Optimizing an antibody Fv against a DUF721 domain-containing protein

The target is a DUF721 domain-containing protein from a Saprospiraceae bacterium, and the sequence used here may be a single domain of it. DUF stands for "domain of unknown function". The binder is an antibody Fv, a heavy-chain variable domain paired with a light-chain variable domain. All structures and outcomes described here are computed, and no binding experiment stands behind them.

Target sequence: MIRKHNDQPLKEILQEWIKSRKMENRLNLSRIREVWSEEMGTSINQYTREMKIIRRKLFIAIDSAPLREELHLNRDKIRVRMNAALGEEYLEEVVVRG

Starting antibody: VH: QVQLVQSGAEVKKPGASVKVSCKASGYTFTDYPISWVRQAPGQGLEWMGVIFPGGSTTYAQKLQGRVTMTTDTSTSTAYMELRSLRSDDTAVYYCARTLLLAIRVWGQGTTVTVSS VL: DIQMTQSPSSLSASVGDRVTITCRASEDIGFWLSWYQQKPGKAPKLLIYAADNLETGVPSRFSGSGSGTDFTLTISSLQPEDFATYYCQQQYKGATFGQGTKLEIK

Folding the sequences together gives this model.
Amino acid sequence: MIRKHNDQPLKEILQEWIKSRKMENRLNLSRIREVWSEEMGTSINQYTREMKIIRRKLFIAIDSAPLREELHLNRDKIRVRMNAALGEEYLEEVVVRG
Amino acid sequence: QVQLVQSGAEVKKPGASVKVSCKASGYTFTDYPISWVRQAPGQGLEWMGVIFPGGSTTYAQKLQGRVTMTTDTSTSTAYMELRSLRSDDTAVYYCARTLLLAIRVWGQGTTVTVSS
Amino acid sequence: DIQMTQSPSSLSASVGDRVTITCRASEDIGFWLSWYQQKPGKAPKLLIYAADNLETGVPSRFSGSGSGTDFTLTISSLQPEDFATYYCQQQYKGATFGQGTKLEIK
């Protein structure tokens, strides 16, 4: 089969890259939840229902309309503080949703 | 119009308790925590504690054990009870609608005087 | 509890002066800091929130700066109505206030 040598190393490299990306997303989400809890304090954590990371965007479900508006207005400050606490410029955007 | 309207002035003796009410209107009561802040005559603002819509509370360390904060969501009213009153509890007591970002809405204040 | 220390405790200044008031937190509070103005017999009024956001209706001569543990309120050109007591407040854990800075007319 003409693909045997080239296909095996490439498939293994791609599979390890995919695994690394999934592991990185899981590890970063766990770390991001911890950082969110520490940076936002008690009040905001009581209104935070869930978090998701999609393509380096952090989506936060907030169970308070006025808090969503205030966090949205400050989303860039939140992103900068979160990235500083993570130790890298990982998050590209913070999106606050209901 | 968003408002916090507090109960009237109180005069108490040392050792008594006081319960101040704070009725909210013009907004969804359960969207915001309520903080209580006091100010003794000629003194600065002293944060007393906060109550969250689910009933969770955090009290200032100095007041732990003497203060209880509650809410009644059916009447959109917050309450602060301070027990074992001392003369240095004489102050104006404010309720305030608060989030981590700001306190924009304050009650008018309730004067509590503790004297023998 | 997080301690908030303001400096100075009191200040005399003239109309037109630039005034700076500082606030230090006992631990890193990020940008979760607000500034209030209080005149005698009145409830406090919000000036600045999230360290540097000017509240709607507050004159642009007021500004805030800082993050972490060190914060500053600046009044660029003092007006007669600015003579009051100023408080910082953290809302990161609880909502503790600084001891206040009384600004008096010279």

Residues are numbered sequentially along each chain as shown, not by an antibody numbering scheme. The site lies mostly on helices, with G41, D63 and S64 in loops. It mixes three kinds of surface. Target M40, I44, P66, L67 and L71 offer greasy contact; target E38, E39 and E70 are acidic; target K77 and R81 are basic. In the starting model, the heavy chain covered the greasy centre and the region around target S43, Q46 and Y47, while the light chain reached the acidic stretch at E38 and E39 and the basic residues K77 and R81. This starting antibody was the first reference.

The first variant carried the light-chain mutations W32F + Y92K. It came out far ahead of the reference in the prediction and became the new reference. W32, in CDR-L1, had packed against target M40 and I44 and hydrogen-bonded to the backbone of E39; F32 kept the packing but not the hydrogen bond. In CDR-L3, Y92 had lain against target E38 through G41, with a hydrogen bond to the backbone of E38. K92 instead packed against E39 and formed a backbone-to-backbone hydrogen bond with T42. Lysine's positive charge probably suits this acidic stretch, although it also sat near the like-charged target R81. The two mutations were not separated, so neither can claim the gain.

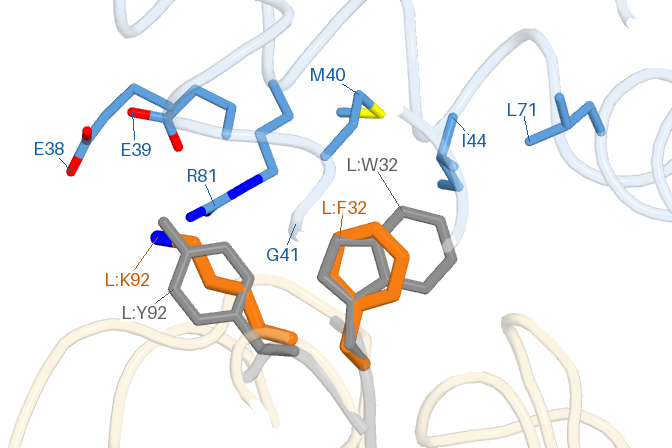
Light-chain W32F and Y92K, with the old side chains in gray, the new ones in orange and target residues including E38, E39, M40, I44 and R81 in blue. The close-ups each come from a single predicted structure, whose polar contacts are dashed; the description keeps to bonds found in a majority of the models.

The next variant combined heavy-chain Y32P with light-chain D28I. In the prediction it fell far behind, and the reference stayed as it was. Y32, in CDR-H1, had packed against target P66, while D28, in CDR-L1, had formed a salt bridge with target R81. Isoleucine has no charge with which to replace that bridge, which may have contributed. The model gave no dependable placement for either new residue, however, so their contacts cannot explain the result.

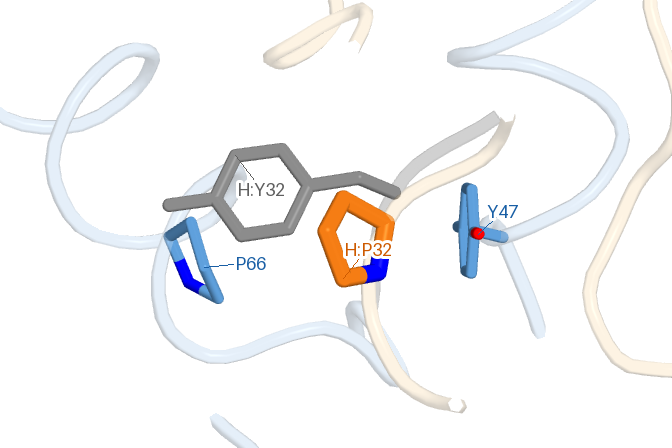
Heavy-chain Y32P, shown with target Y47 and P66.

Heavy-chain L100G + light-chain D52Y came next, and this variant came out behind. The reference was kept. L100, in CDR-H3, had packed against target I44, L67 and L71; G100 made only slight contact in that area. In CDR-L2, D52 had held target K77 through a salt bridge, whereas Y52 merely packed against it. The likely reason is the loss of greasy bulk at one position, of a charge pair at the other, or of both. New contacts from heavy-chain L101 to target E70 and N74 did not make up the difference.

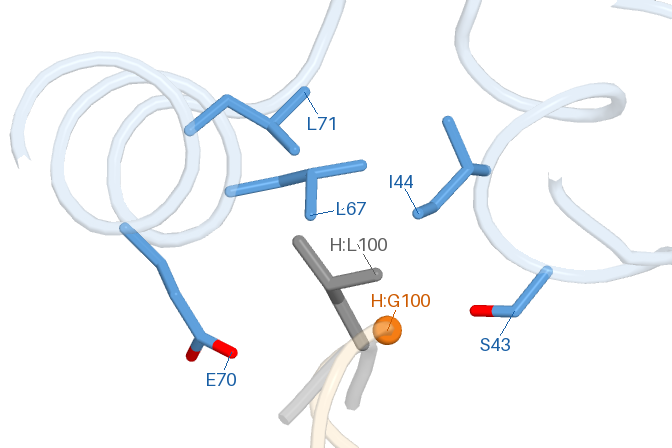
Heavy-chain L100G, shown with target I44, L67, E70 and L71 among its neighbours.

A single light-chain mutation, F32V, was then tested on its own. The variant came out far behind the reference, which did not change. F32 had packed against target M40 and I44, but V32 only grazed E39 and M40. Because nothing else was altered, the predicted loss belongs to this mutation, and valine's smaller, non-aromatic side chain probably filled the space less well. Some heavy-chain contacts, including those of D31 with target S64 and P66, also disappeared from the model.

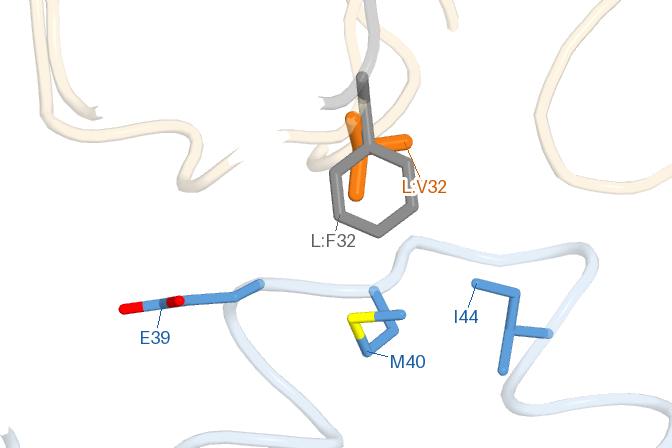
Light-chain F32V, shown with target E39, M40 and I44.

Two heavy-chain mutations followed, F52D + L101Q. They left the variant behind in the prediction, so the reference was retained. F52, in CDR-H2, had spread over target T42, S43, Q46 and Y47; D52 kept only the contact with Q46. L101, in CDR-H3, had packed against target E70, while Q101 lightly touched M40 and G41. Swapping a large aromatic ring for a small charged group probably cost contact area, but the share owed to each mutation is unknown.

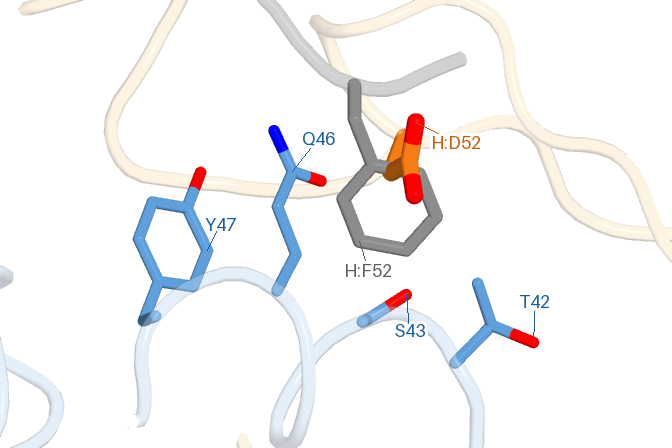
Heavy-chain F52D, shown with target T42, S43, Q46 and Y47.

Heavy-chain L100M was the only change in the next variant. It came out ahead and was carried forward as the reference. L100 had packed against target I44, L67 and L71, and M100 still packed against I44 and L67. Methionine is also greasy, and its longer, more flexible side chain may have settled better here. The contacts themselves do not show why it was preferred, since the list became slightly shorter.

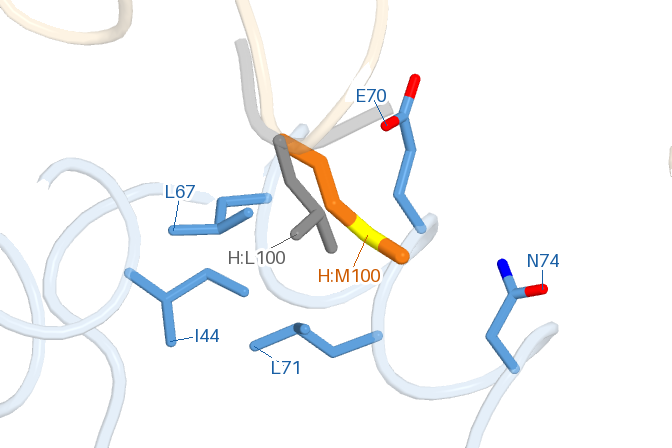
Heavy-chain L100M, shown with target I44, L67, E70, L71 and N74.

Heavy-chain G54N + L101G gave a variant that also came out ahead, and it replaced the reference. G54, in CDR-H2, had made no steady contact with the target; N54 formed a hydrogen bond to target Q46. L101 had likewise lacked a steady contact in the reference, and G101 only brushed S43. A polar side chain facing a polar glutamine is a plausible source of the gain. Even so, light-chain Y49 also gained a hydrogen bond to target E70, and the two mutations were never tested apart.

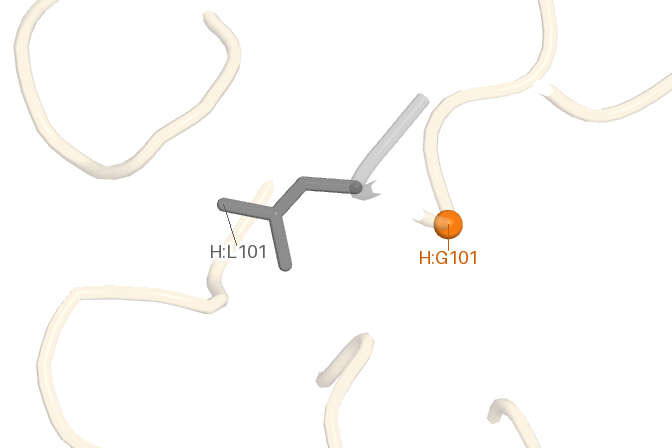
Heavy-chain L101G, with no target residue close enough to be drawn.

The following variant paired heavy-chain S56G with light-chain K92R, and it came out far behind. The reference stood. S56, in CDR-H2, had hydrogen-bonded to target Q46, a link that glycine, without a side chain, could not make. R92 kept the hydrogen bond to the backbone of target E38 and the packing against E39, but lost the backbone hydrogen bond with T42. Arginine and lysine share a positive charge, so charge alone does not account for the fall, and the two mutations cannot be told apart.

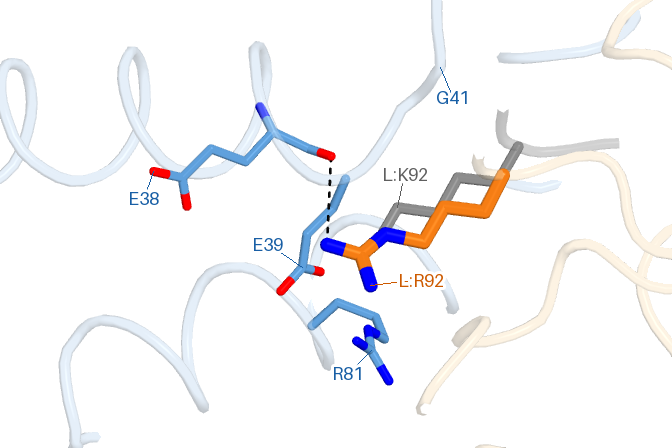
Light-chain K92R, shown with target E38, E39, G41 and R81.

Heavy-chain P33F + light-chain F32W were introduced together. The variant came out far behind, leaving the reference in place. F33, in CDR-H1, still packed against target Y47 and added S43. W32 held on to M40 but lost I44, and the hydrogen bond that tryptophan had made in the starting model did not return. The larger side chains may have fitted poorly: nearby, heavy-chain D31 lost its contacts with target S64, and Y32 lost its backbone hydrogen bond to Y47.

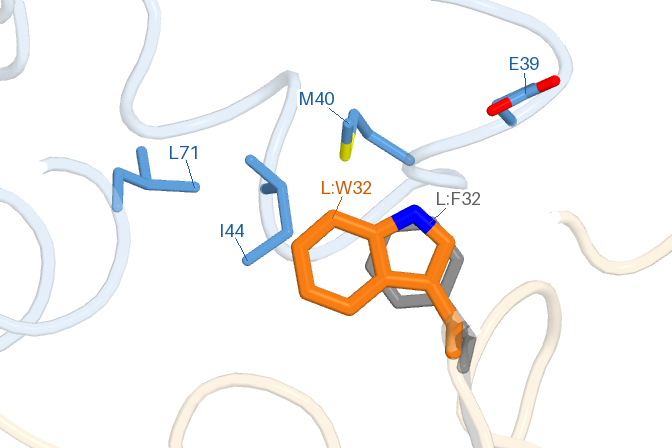
Light-chain F32W, shown with target E39, M40, I44 and L71.

Heavy-chain Y32T + R104Y produced a variant that came out behind, and the reference was unchanged. Y32 had packed against target P66 and hydrogen-bonded through its backbone to Y47; T32 touched both residues only lightly. R104, in CDR-H3, had formed a salt bridge with target E70, and Y104 barely reached it. Tyrosine cannot supply arginine's positive charge, which probably mattered, though the loss of the ring at position 32 may have counted as well.

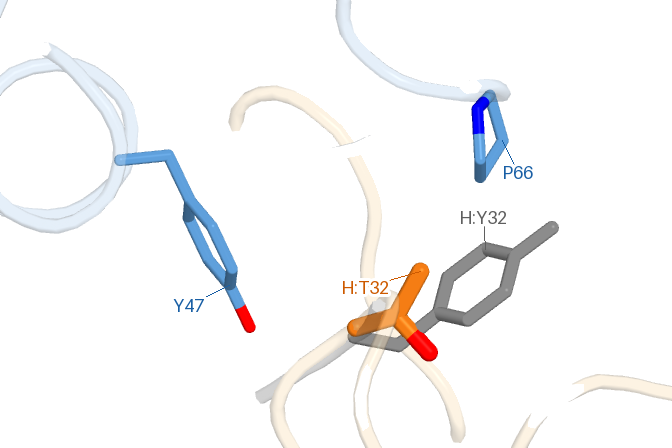
Heavy-chain Y32T, shown with target Y47 and P66.

In the next variant, heavy-chain N54Q was joined by light-chain D28P. It came out far behind the reference, which was kept. N54 had hydrogen-bonded to target Q46, whereas Q54 only skimmed Y47. D28 had paired with target R81, and P28 made no steady contact. Removing the negative charge opposite R81 is a likely part of the cause. Hydrogen bonds from heavy-chain S56 to target Q46 and from light-chain Y49 to E70 were lost too.

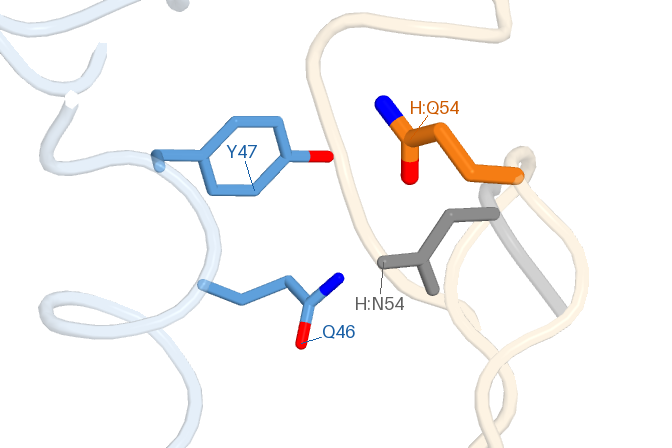
Heavy-chain N54Q, shown with target Q46 and Y47.

Heavy-chain F52Y was tried alone. The variant came out level with the reference, which was not replaced. F52 had packed against target S43, Q46 and Y47; Y52 kept S43 and Q46, and hydrogen-bonded to the backbone of S43. Tyrosine keeps the aromatic ring and adds a polar group, so the new bond may have offset what was lost, including the hydrogen bond from S56 to Q46.

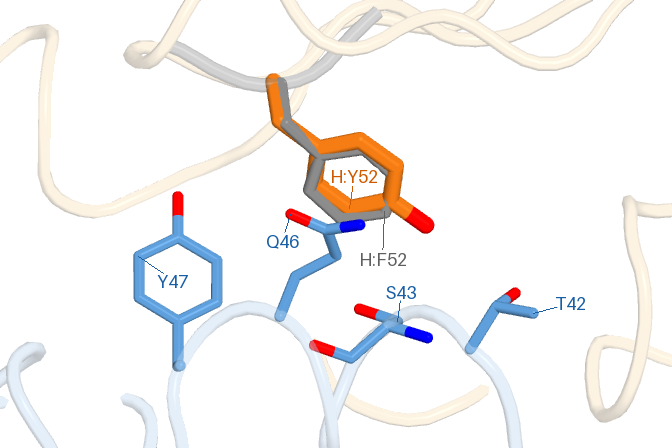
Heavy-chain F52Y, shown with target T42, S43, Q46 and Y47.

Another single change, heavy-chain S56D, also came out about even, and the reference remained. S56 had hydrogen-bonded to target Q46; D56 did the same and packed against it as well. Both side chains are small and polar, which may be why the exchange made so little difference. A salt bridge between light-chain K92 and target E39 also appeared in this model, without any clear benefit.

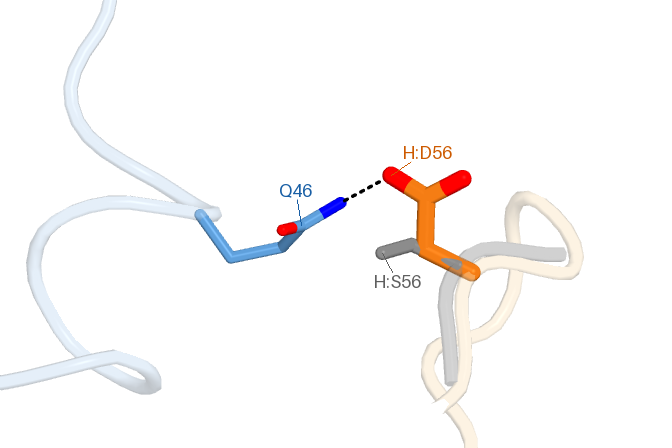
Heavy-chain S56D, shown with target Q46.

Heavy-chain L99H + light-chain F32K made up the next variant, which came out far behind. The reference did not move. L99, in CDR-H3, had packed against target P66, L67 and E70, and F32 against M40 and I44. Both mutations put a more polar side chain where a greasy one had been, a probable reason for the fall. Neither new residue was placed dependably, so the model offers no contacts to confirm it.

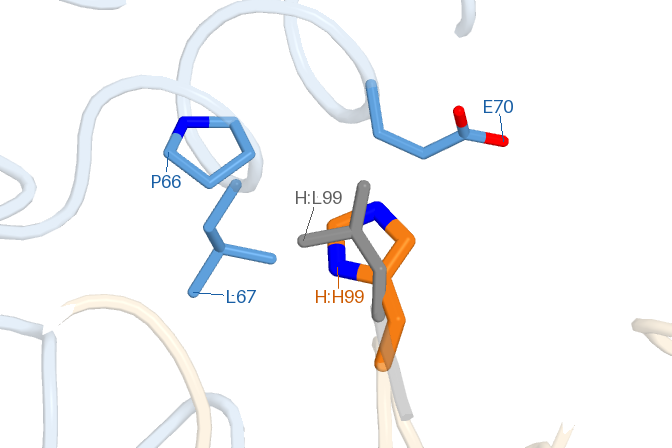
Heavy-chain L99H, shown with target P66, L67 and E70.

The last variant carried two light-chain mutations, K92S + G94S. It came out far behind, and the reference held. K92 had hydrogen-bonded to the backbone of target E38, packed against E39 and bonded backbone to backbone with T42; S92 only grazed G41 and T42. G94 had touched T42 lightly, and S94 made no steady contact. Serine is too short and uncharged to stand in for lysine, which probably explains much of the loss, though G94S was not tested separately.

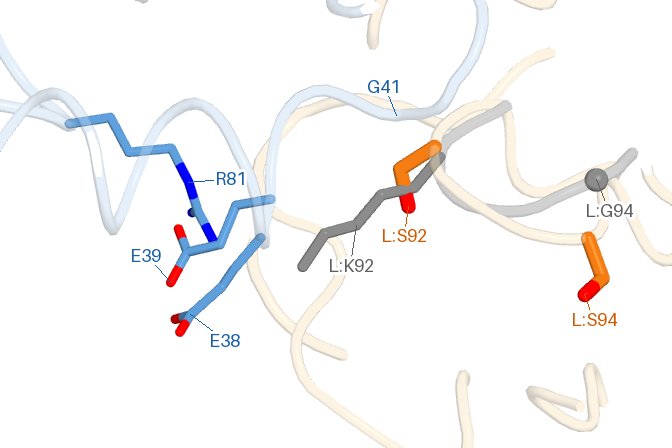
Light-chain K92S and G94S, shown with target E38, E39, G41 and R81.

The best design overall was therefore the reference set by G54N + L101G. Relative to the starting antibody it carries heavy-chain G54N, L100M and L101G and light-chain W32F and Y92K, and it came out far ahead of that start in the prediction.

Final antibody: VH: QVQLVQSGAEVKKPGASVKVSCKASGYTFTDYPISWVRQAPGQGLEWMGVIFPNGSTTYAQKLQGRVTMTTDTSTSTAYMELRSLRSDDTAVYYCARTLMGAIRVWGQGTTVTVSS VL: DIQMTQSPSSLSASVGDRVTITCRASEDIGFFLSWYQQKPGKAPKLLIYAADNLETGVPSRFSGSGSGTDFTLTISSLQPEDFATYYCQQQKKGATFGQGTKLEIK

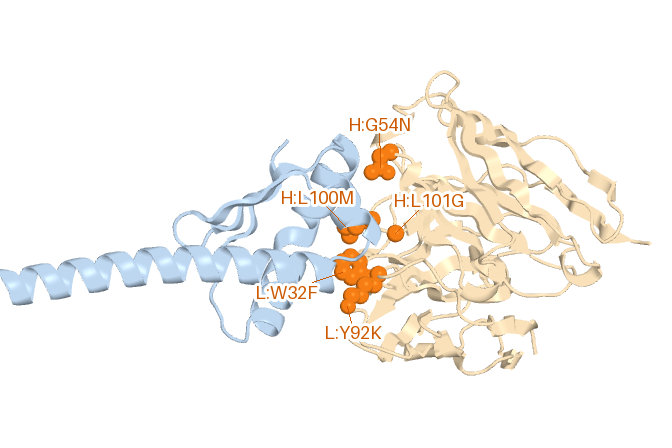
The whole final complex, with the target in pale blue, the binder in pale orange and the side chains that differ from the start as orange spheres.

Taken together, the predictions favor a binder that matches each part of this surface in kind. The greasy centre wants greasy side chains: leucine at heavy-chain 99 against target P66 and L67, methionine or leucine at heavy-chain 100 against I44 and L67, and phenylalanine at light-chain 32 against M40 and I44. Of these, the preference for methionine over leucine at 100 and for phenylalanine over valine at 32 rests on single mutations. Tryptophan and lysine at light-chain 32 also fared badly, but each came with a second change.

Around target S43, Q46 and Y47, an aromatic residue is favored at heavy-chain 52, where phenylalanine and tyrosine were about equal. Small polar side chains suit Q46: asparagine at heavy-chain 54, and serine or aspartate at 56. Heavy-chain Y32 and P33 are best kept, since every variant that altered them came out behind, always with a partner mutation.

The charged residues want opposite charges. The models pair heavy-chain R104 with target E70, light-chain D28 with R81 and light-chain D52 with K77, and no variant that removed one of these came out ahead. Lysine is the favored choice at light-chain 92, beside E38 and E39; arginine and serine both did worse, again in company. Heavy-chain 101 seems to need no large side chain, as glycine was accepted there alongside G54N. What to avoid, on this evidence, is shrinking or adding polarity to the greasy contacts, and neutralizing the charged partners. Where mutations were only tested in pairs, these lessons remain provisional.